The target was the small ribosomal subunit protein uS4 from Mycobacterium tuberculosis. The site was a patch of beta strands and neighbouring loops, where exposed hydrophobic side chains sat among polar and charged ones.

Target sequence: MARYTGPVTRKSRRLRTDLVGGDQAFEKRPYPPGQHGRARIKESEYLLQLQEKQKARFTYGVMEKQFRRYYEEAVRQPGKTGEELLKILESRLDNVIYRAGLARTRRMARQLVSHGHFNVNGVHVNVPSYRVSQYDIVDVRDKSLNTVPFQIARETAGERPIPSWLQVVGERQRVLIHQLPERAQIDVPLTEQLIVEYYSK

Starting 71-residue minibinder: QDPNIDAIIDEKLADLPGMQLSPAERARARAHFFELLQYFRANPGISKAYQSKLLHKAIGRATIEQALAEQ

The two are predicted to dock like this:
């Protein structure tokens, strides 16, 4: 058993922190080093699918139960399930705040939403999973505009491109939803077909 | 121009602090409000909260459509 050419120690493999939120991942651990054949190929395909699903969940900050519901919703839509799944994830208010450049990370965007800094269509919304739709107007509340997070957002405006399906208006940092994005407008390092395959079995 | 529709537009704009419509944007909003108000009359079971949501989105739509037309 090679010390550094394989996985870390058995204890470290069991306690791998990148798998803590995914209890299913602990039950489906990778092959030990040195195994080959059809069983290894099949388990490798499963591992790629699982890893891609976990990557998507971590990217958007979504727990497994809710993520599975998004997959089930995407299946019911016409078109490619993987593309519909990404459209659903992109439509989350926390993601919209991040994509609009009002927060530098999706985690910060989630905090800003849950702390009550936004209105949608003139109504206060503090739910990060709130789903926007075409023509929605997302506002930073007046009392929040001059707080530190939004000062930083204005000072760092232009560091990231704003997707073409959003428009950020003026110094109020108002976000207009032109439409929900098509796959070509979604800049995320995910192979959504692997996620679809994970849930299809 | 229907002054009742403009009053309703102004009422919904009051919920969107700092938002002002150009004359062209307002003309688009009037058209969308007219259609929505007829729809609400034909569908009296629609809640006031949902009606308000649709009217606010019609302002967003008017702004977006005018911006696209000016490109």
């Amino acid at each position: 058993m090679a010390r550094y050419t394989g996985p870390v120690t058995r204890k470290s493999r069991r306690l791998r922190t990148d798998l803590v939120g995914g209890d299913q991942a602990f039950e489906k651990r990778p092959y030990p080093p040195g195994q080959h054949g059809r069983a290894r190929i099949k388990e490798s395909e499963y591992l790629l699918q699982l890893q891609e699903k976990q990557k998507a969940r971590f990217t958007y900050g979504v727990m497994e139960k809710q993520f599975r519901r998004y997959y089930e919703e995407a299946v019911r839509q016409p078109g490619k399930t993987g593309e519909e799944l990404l459209k659903i994830l992109e439509s989350r208010l926390d993601n919209v705040i991040y994509r609009a450049g009002l927060a530098r990370t999706r985690r910060m965007a989630r905090q800003l939403v849950s702390h009550g800094h936004f209105n949608v269509n003139g109504v206060h919304v503090n739910v990060p999973s709130y789903r926007v739709s075409q023509y929605d107007i997302v506002d930073v509340r007046d009392k929040s505009l001059n707080t530190v997070p939004f000062q930083i957002a204005r000072e760092t405006a232009g560091e990231r491109p704003i997707p073409s399906w959003l428009q950020v208006v003026g110094e109020r940092q108002r976000v207009l939803i032109h439409q929900l994005p098509e796959r070509a407008q979604i800049d995320v390092p995910l192979t959504e077909q692997l996620i679809v395959e994970y849930y299809s079995k | 121009q229907d002054p009742n529709i403009d009053a309703i537009i102004d009422e919904k704009l009051a919920d969107l602090p700092g938002m002002q419509l150009s004359p062209a944007e307002r003309a688009r909003a009037r058209a969308h409000f007219f259609e929505l108000l007829q729809y609400f009359r034909a569908n009296p079971g629609i809640s006031k909260a949902y009606q308000s949501k649709l009217l606010h989105k019609a302002i967003g739509r008017a702004t977006i459509e005018q911006a696209l037309a000016e490109q």

All structures and effects on binding here were computational predictions, and none was measured.

The binder started out using two regions. In a loop, Leu16 lay against target Asn121 and Ile137, Pro17 made a backbone hydrogen bond to target Arg174, and Met19 touched Ile137 and Arg174. From helix 3, His56, Lys57, Arg61, Thr63 and Ile64 covered a target surface running from Asn121 across Tyr135 to Leu176 and His178. Each mutant was built on and compared with the incumbent, meaning the best design up to that point. All mutations were in the binder, and residues numbered above 100 belong to the target.

The first mutant, T63V, changed a helix 3 threonine that rested on target Leu176. For binding, it was predicted to be beneficial, and it became the incumbent. Val63 only grazed Leu176, so closer packing did not explain the gain. Valine has a methyl where threonine has a hydroxyl, which probably suited the nonpolar neighbour without adding much bulk.

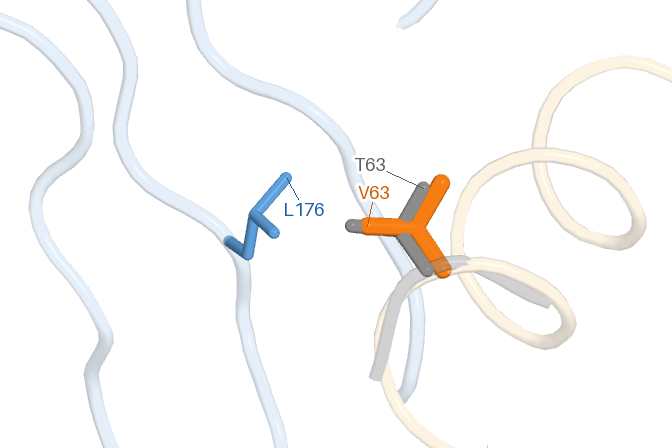
T63V beside target Leu176, with the old side chain in gray, the new one in orange and the target residue in blue. Dashes in these pictures mark polar contacts in a single prediction; some don't hold up in repeat predictions, and the text doesn't count them.

M19L replaced the loop methionine that lay against target Ile137 and Arg174. The computed outcome was a large loss. Leu19 hardly reached either residue, binder Leu16 came off Ile137, and binder Lys57 lost its salt bridge to Asp136 and its hydrogen bond to the Gln134 backbone. In this background, the shorter, branched side chain may have shifted how the whole binder sat.

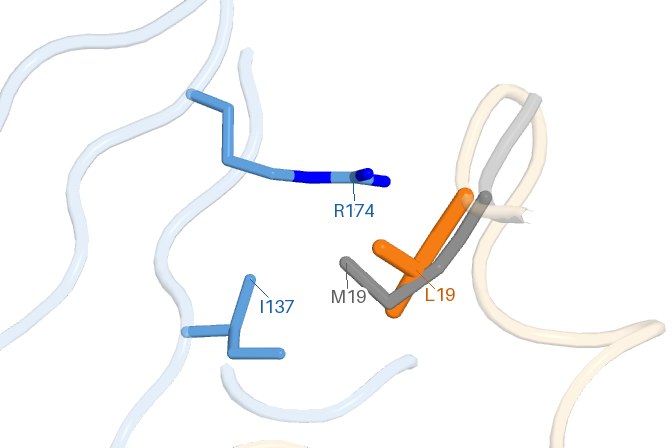
M19L with target Ile137 and Arg174.

R61Q put glutamine in place of the helix 3 arginine that leaned on target Tyr135. Modelled engagement was greatly reduced relative to the incumbent. Gln61 still leaned on Tyr135, so the contacts offered no explanation, although arginine's charge or length may have mattered beside the aromatic ring.

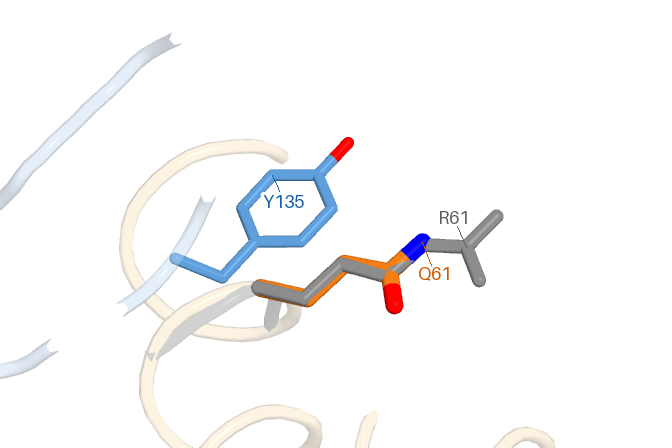
R61Q next to target Tyr135.

K57W changed a helix 3 lysine that hydrogen-bonded to target Ser133 and the Gln134 backbone, lay along Tyr135 and formed a salt bridge with Asp136. This mutant was predicted to bind far worse, and it could not be placed reliably on the target. A bulky, neutral indole presumably could not stand in for a flexible chain tipped with a positive charge.

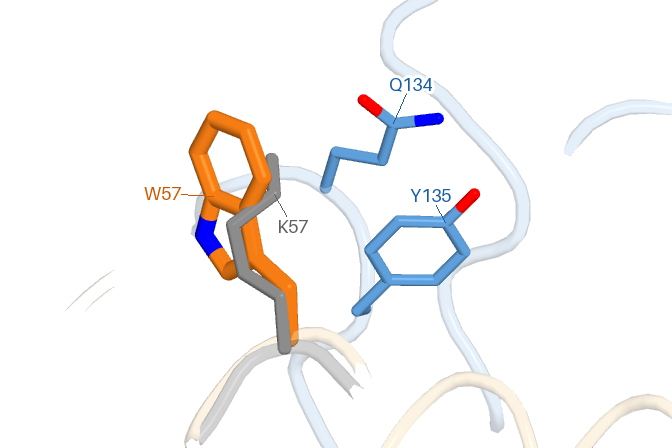
K57W near target Gln134 and Tyr135, with the old binder overlaid on the new pose.

L16W/H56E/L68Y altered both regions. Leu16 had touched target Asn121 and Ile137, His56 had hydrogen-bonded to the Asn121 backbone, and Leu68 in helix 3 had skimmed His178. Introducing all three gave looser predicted binding. Trp16 added target Gly122 to its contacts and Tyr68 settled on His178, but Glu56 lost the hydrogen bond. The loop also rearranged, with the backbone bond to Arg174 passing from Pro17 to Gly18 and Met19 leaving that arginine. These changes may have outweighed the added packing, though no single mutation could be blamed.

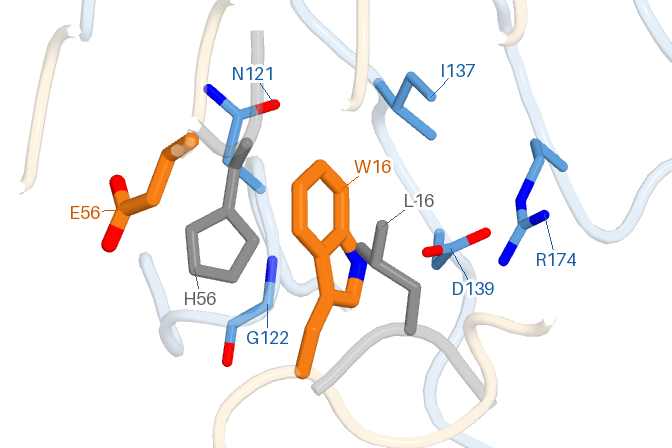
L16W and H56E among target Asn121, Gly122, Ile137, Asp139 and Arg174.

D15S/P17W changed a helix 1 aspartate that brushed target Gly122 and the loop proline whose backbone bonded to Arg174. The pair was computed to be beneficial and joined T63V in the incumbent. Ser15 still only brushed Gly122, whereas Trp17 spread over target Asn119, Asp139, Arg141, Asp142 and Arg172. Binder Leu16 took over the backbone bond to Arg174, and binder Ile59 reached Ile137. The broad indole could have helped, as could removing a negative charge, but the two were not tested separately.

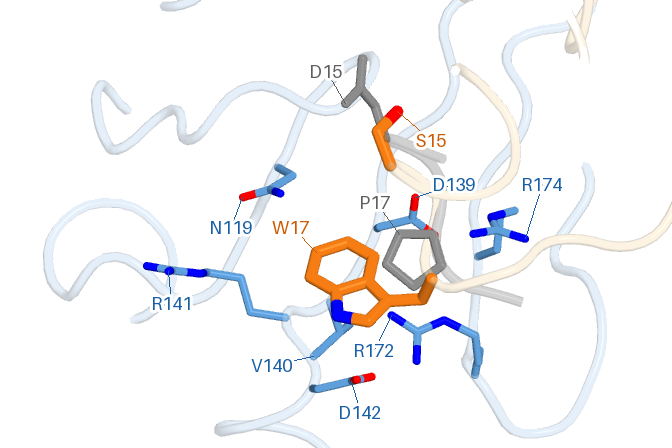
D15S/P17W with target residues including Asn119, Asp139, Arg141, Asp142 and Arg172.

E65V replaced a helix 3 glutamate that made only glancing contact with target Tyr135. Against the new incumbent, the predicted result was a large loss. Val65 was just as peripheral, but binder Trp17 moved from target Asn119, Asp139 and Arg172 toward Leu145 and Gln173. Nothing local accounted for this, though the lost charge or valine's poorer fit to a helix might have contributed.

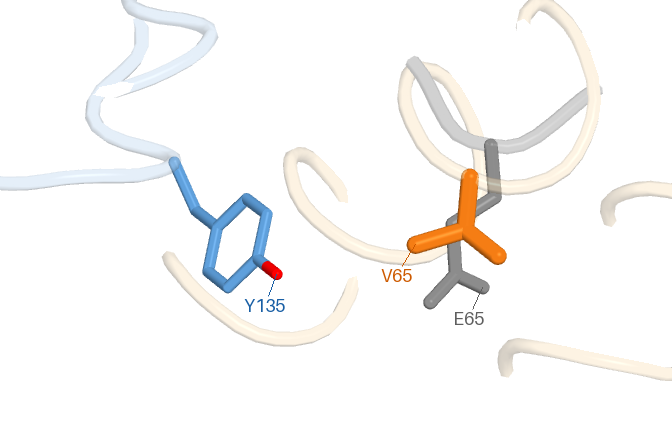
E65V beside target Tyr135.

K53S/R61M removed two positive charges from helix 3, where Lys53 lightly touched target Asn121 and Tyr130 and Arg61 rested on Tyr135. Predicted engagement fell sharply, and no dependable pose emerged. The result fitted a preference for arginine at 61, but a cost from Ser53 could not be excluded.

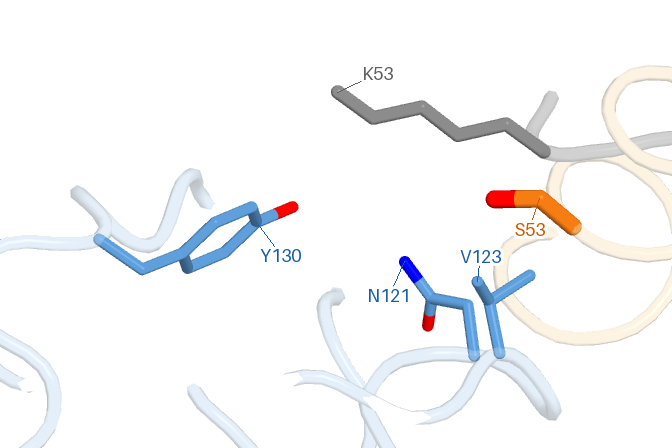
K53S near target Asn121, Val123 and Tyr130.

P3E/W17G/G60A combined changes at Pro3 in helix 1, which had no lasting target contact, Trp17, which covered the patch around target Asp139, and Gly60 in helix 3, which just reached Tyr135 and Ile137. The mutant was modelled as binding far worse. Glu3 made no lasting contact either, and Ala60 nestled against Tyr135 and Ile137 as binder Ile59 let go of Ile137. Gly17 gave up the tryptophan's patch and only grazed Arg174. A floppier loop with less contact was a plausible cause.

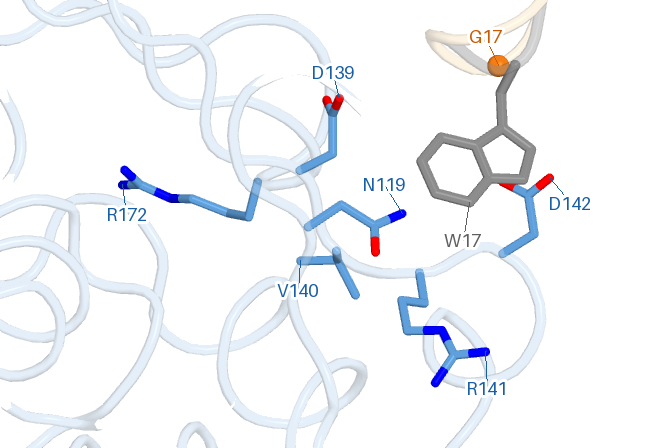
W17G with target Asn119, Asp139, Val140, Arg141, Asp142 and Arg172.

L16F/K57M/I64W changed Leu16 on target Ile137, Lys57 in its polar network around Asp136, and Ile64, which sat against Tyr135, Leu176 and His178. Together they gave much looser predicted binding, with no trustworthy placement. Methionine could not supply lysine's salt bridge, and the two aromatics may have crowded surfaces suited to smaller side chains.

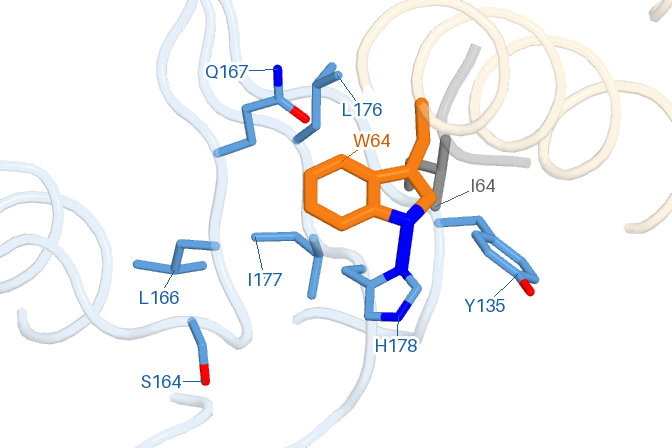
I64W among target residues including Tyr135, Gln167, Leu176 and His178.

L16M changed only the loop leucine, which touched target Ile137 and bonded to Arg174 through its backbone. It was predicted to be strongly detrimental, and the pose was too uncertain to read contacts from. Since methionine is also hydrophobic and similar in size, leucine's branched shape was probably what counted.

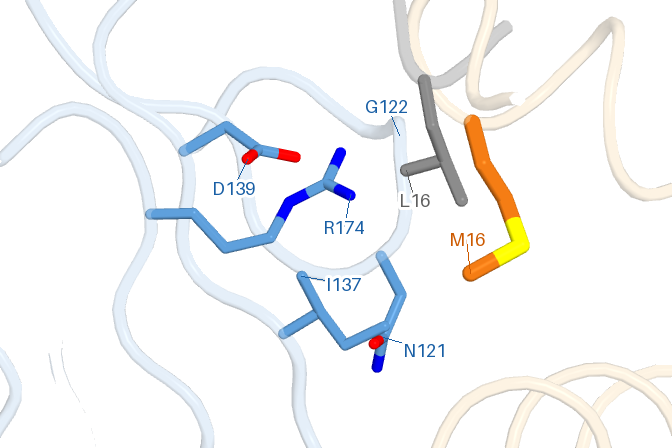
L16M with target Asn121, Gly122, Ile137, Asp139 and Arg174.

R61W/L68S replaced the arginine on target Tyr135 and the leucine at the edge of His178. The computed outcome was a heavy loss, without a credible bound arrangement. Given the earlier results at 61, losing arginine was the likelier cause, although serine could also have weakened the helix.

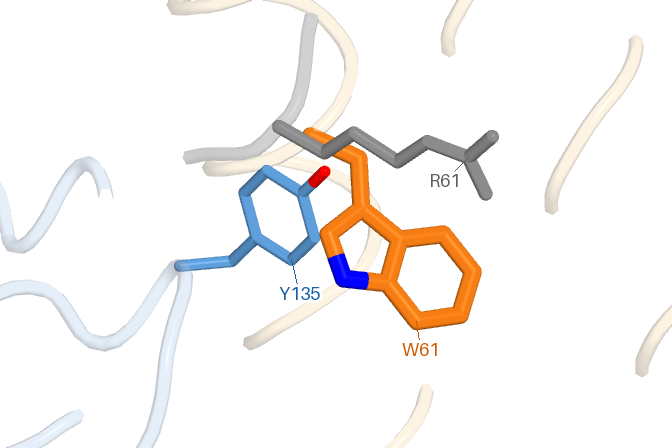
R61W beside target Tyr135.

W17P/G60A/A67G restored the loop proline in place of the tryptophan on the target's Asp139 patch. It also changed Gly60, close to target Tyr135 and Ile137, and Ala67 in helix 3, which brushed Gln167. Predicted engagement improved slightly, and all three mutations entered the incumbent. Pro17 touched target Asp142 and regained its backbone bond to Arg174. Ala60 fitted against Tyr135 and Ile137, binder Ile59 left Ile137, and Gly67 had no persistent contact. Proline may have held the loop in shape where glycine had not, while alanine's methyl filled a small gap, but neither contribution was isolated.

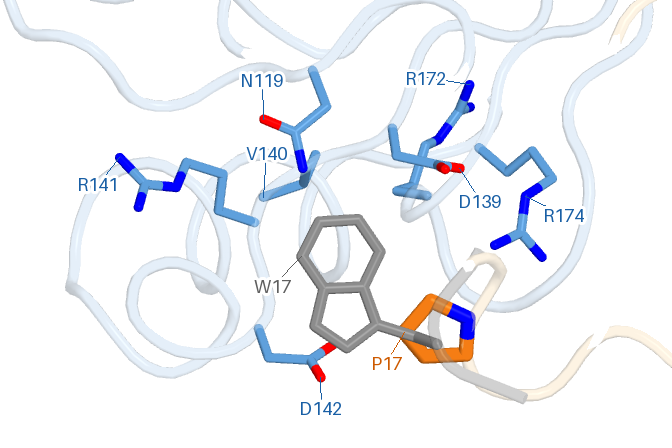
W17P with target residues including Asp139, Asp142, Arg172 and Arg174.

V63I added one carbon to the valine now resting on target Leu176. This mutant was expected to bind worse than the incumbent. Ile63 kept the Leu176 contact, while binder Pro17 lost Asp142. The extra bulk may have nudged the binder, which would fit a position that preferred a nonpolar group no larger than valine.

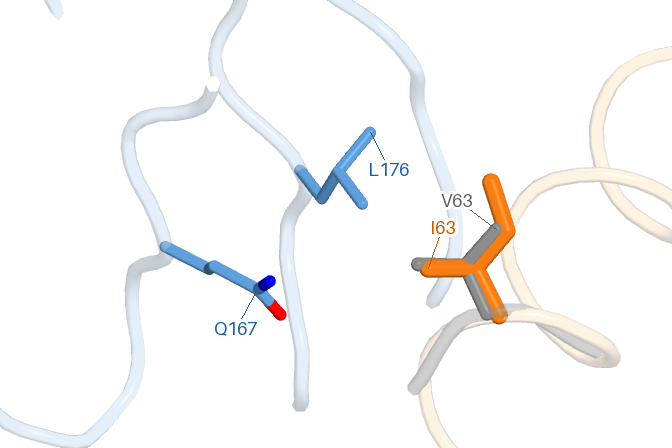
V63I near target Gln167 and Leu176.

M19L/A60G changed the methionine on target Arg174 and the alanine on Tyr135 and Ile137. Predicted binding held about steady, and the incumbent stayed. Both new residues made only faint contact with those partners, while binder Ile59 returned to Ile137, perhaps compensating. M19L alone had been very costly in an earlier design, so its effect appeared to depend on the surrounding sequence.

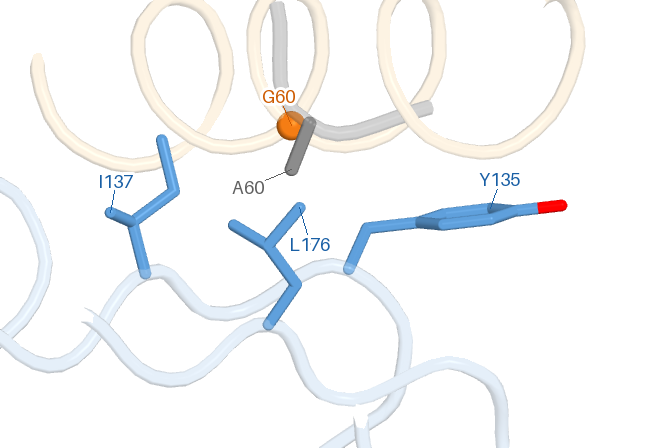
A60G with target Tyr135, Ile137 and Leu176.

K53T/A60L/R61W altered helix 3 at Lys53, by now against target Asn121, at Ala60 on Tyr135 and Ile137, and at Arg61 on Tyr135. The combination was computed to be highly detrimental and gave no reliable complex. Leucine may have overfilled a space that accepted glycine or alanine, but losing Arg61 could have been enough.

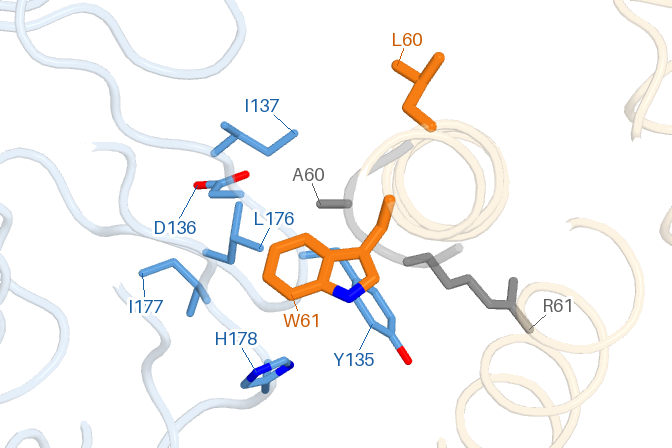
A60L and R61W among target residues including Tyr135, Asp136, Ile137 and Leu176.

The best design overall was therefore D15S/G60A/T63V/A67G, with position 17 back at its original proline. It had a confidently modelled interface and was predicted to bind far better than the start.

Final sequence: QDPNIDAIIDEKLASLPGMQLSPAERARARAHFFELLQYFRANPGISKAYQSKLLHKAIARAVIEQGLAEQ

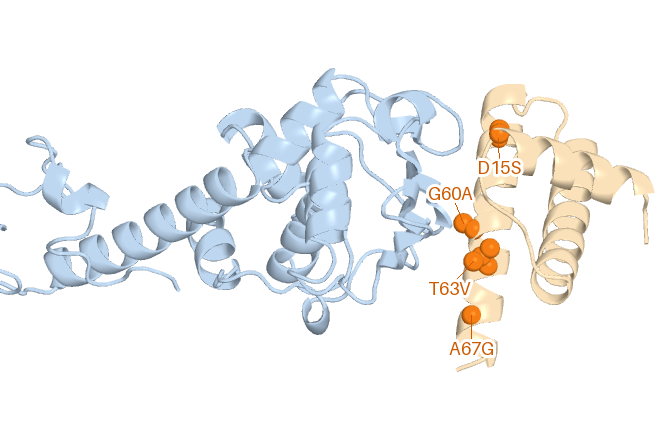
The whole final complex, with the target in pale blue, the binder in pale orange and side chains that differ from the start as orange spheres.

For a binder to this site, the predictions favored a helix fitted closely over target Tyr135, Ile137 and Leu176. On that helix they favored Lys57 for its bonds to target Ser133, Gln134 and Asp136, Arg61 against Tyr135, a small residue at 60, valine at 63 and an aliphatic Ile64, though 60 and 64 were only varied in combinations. Lys53 and His56 supplied contacts with target Asn121. In the loop, they favored branched Leu16 on Ile137, proline or tryptophan at 17, and a backbone hydrogen bond to target Arg174, with methionine the safer choice at 19. They argued against replacing Lys57 or Arg61, swapping Glu65 for valine, adding bulk to the helix's contact face and, less certainly, putting glycine at 17.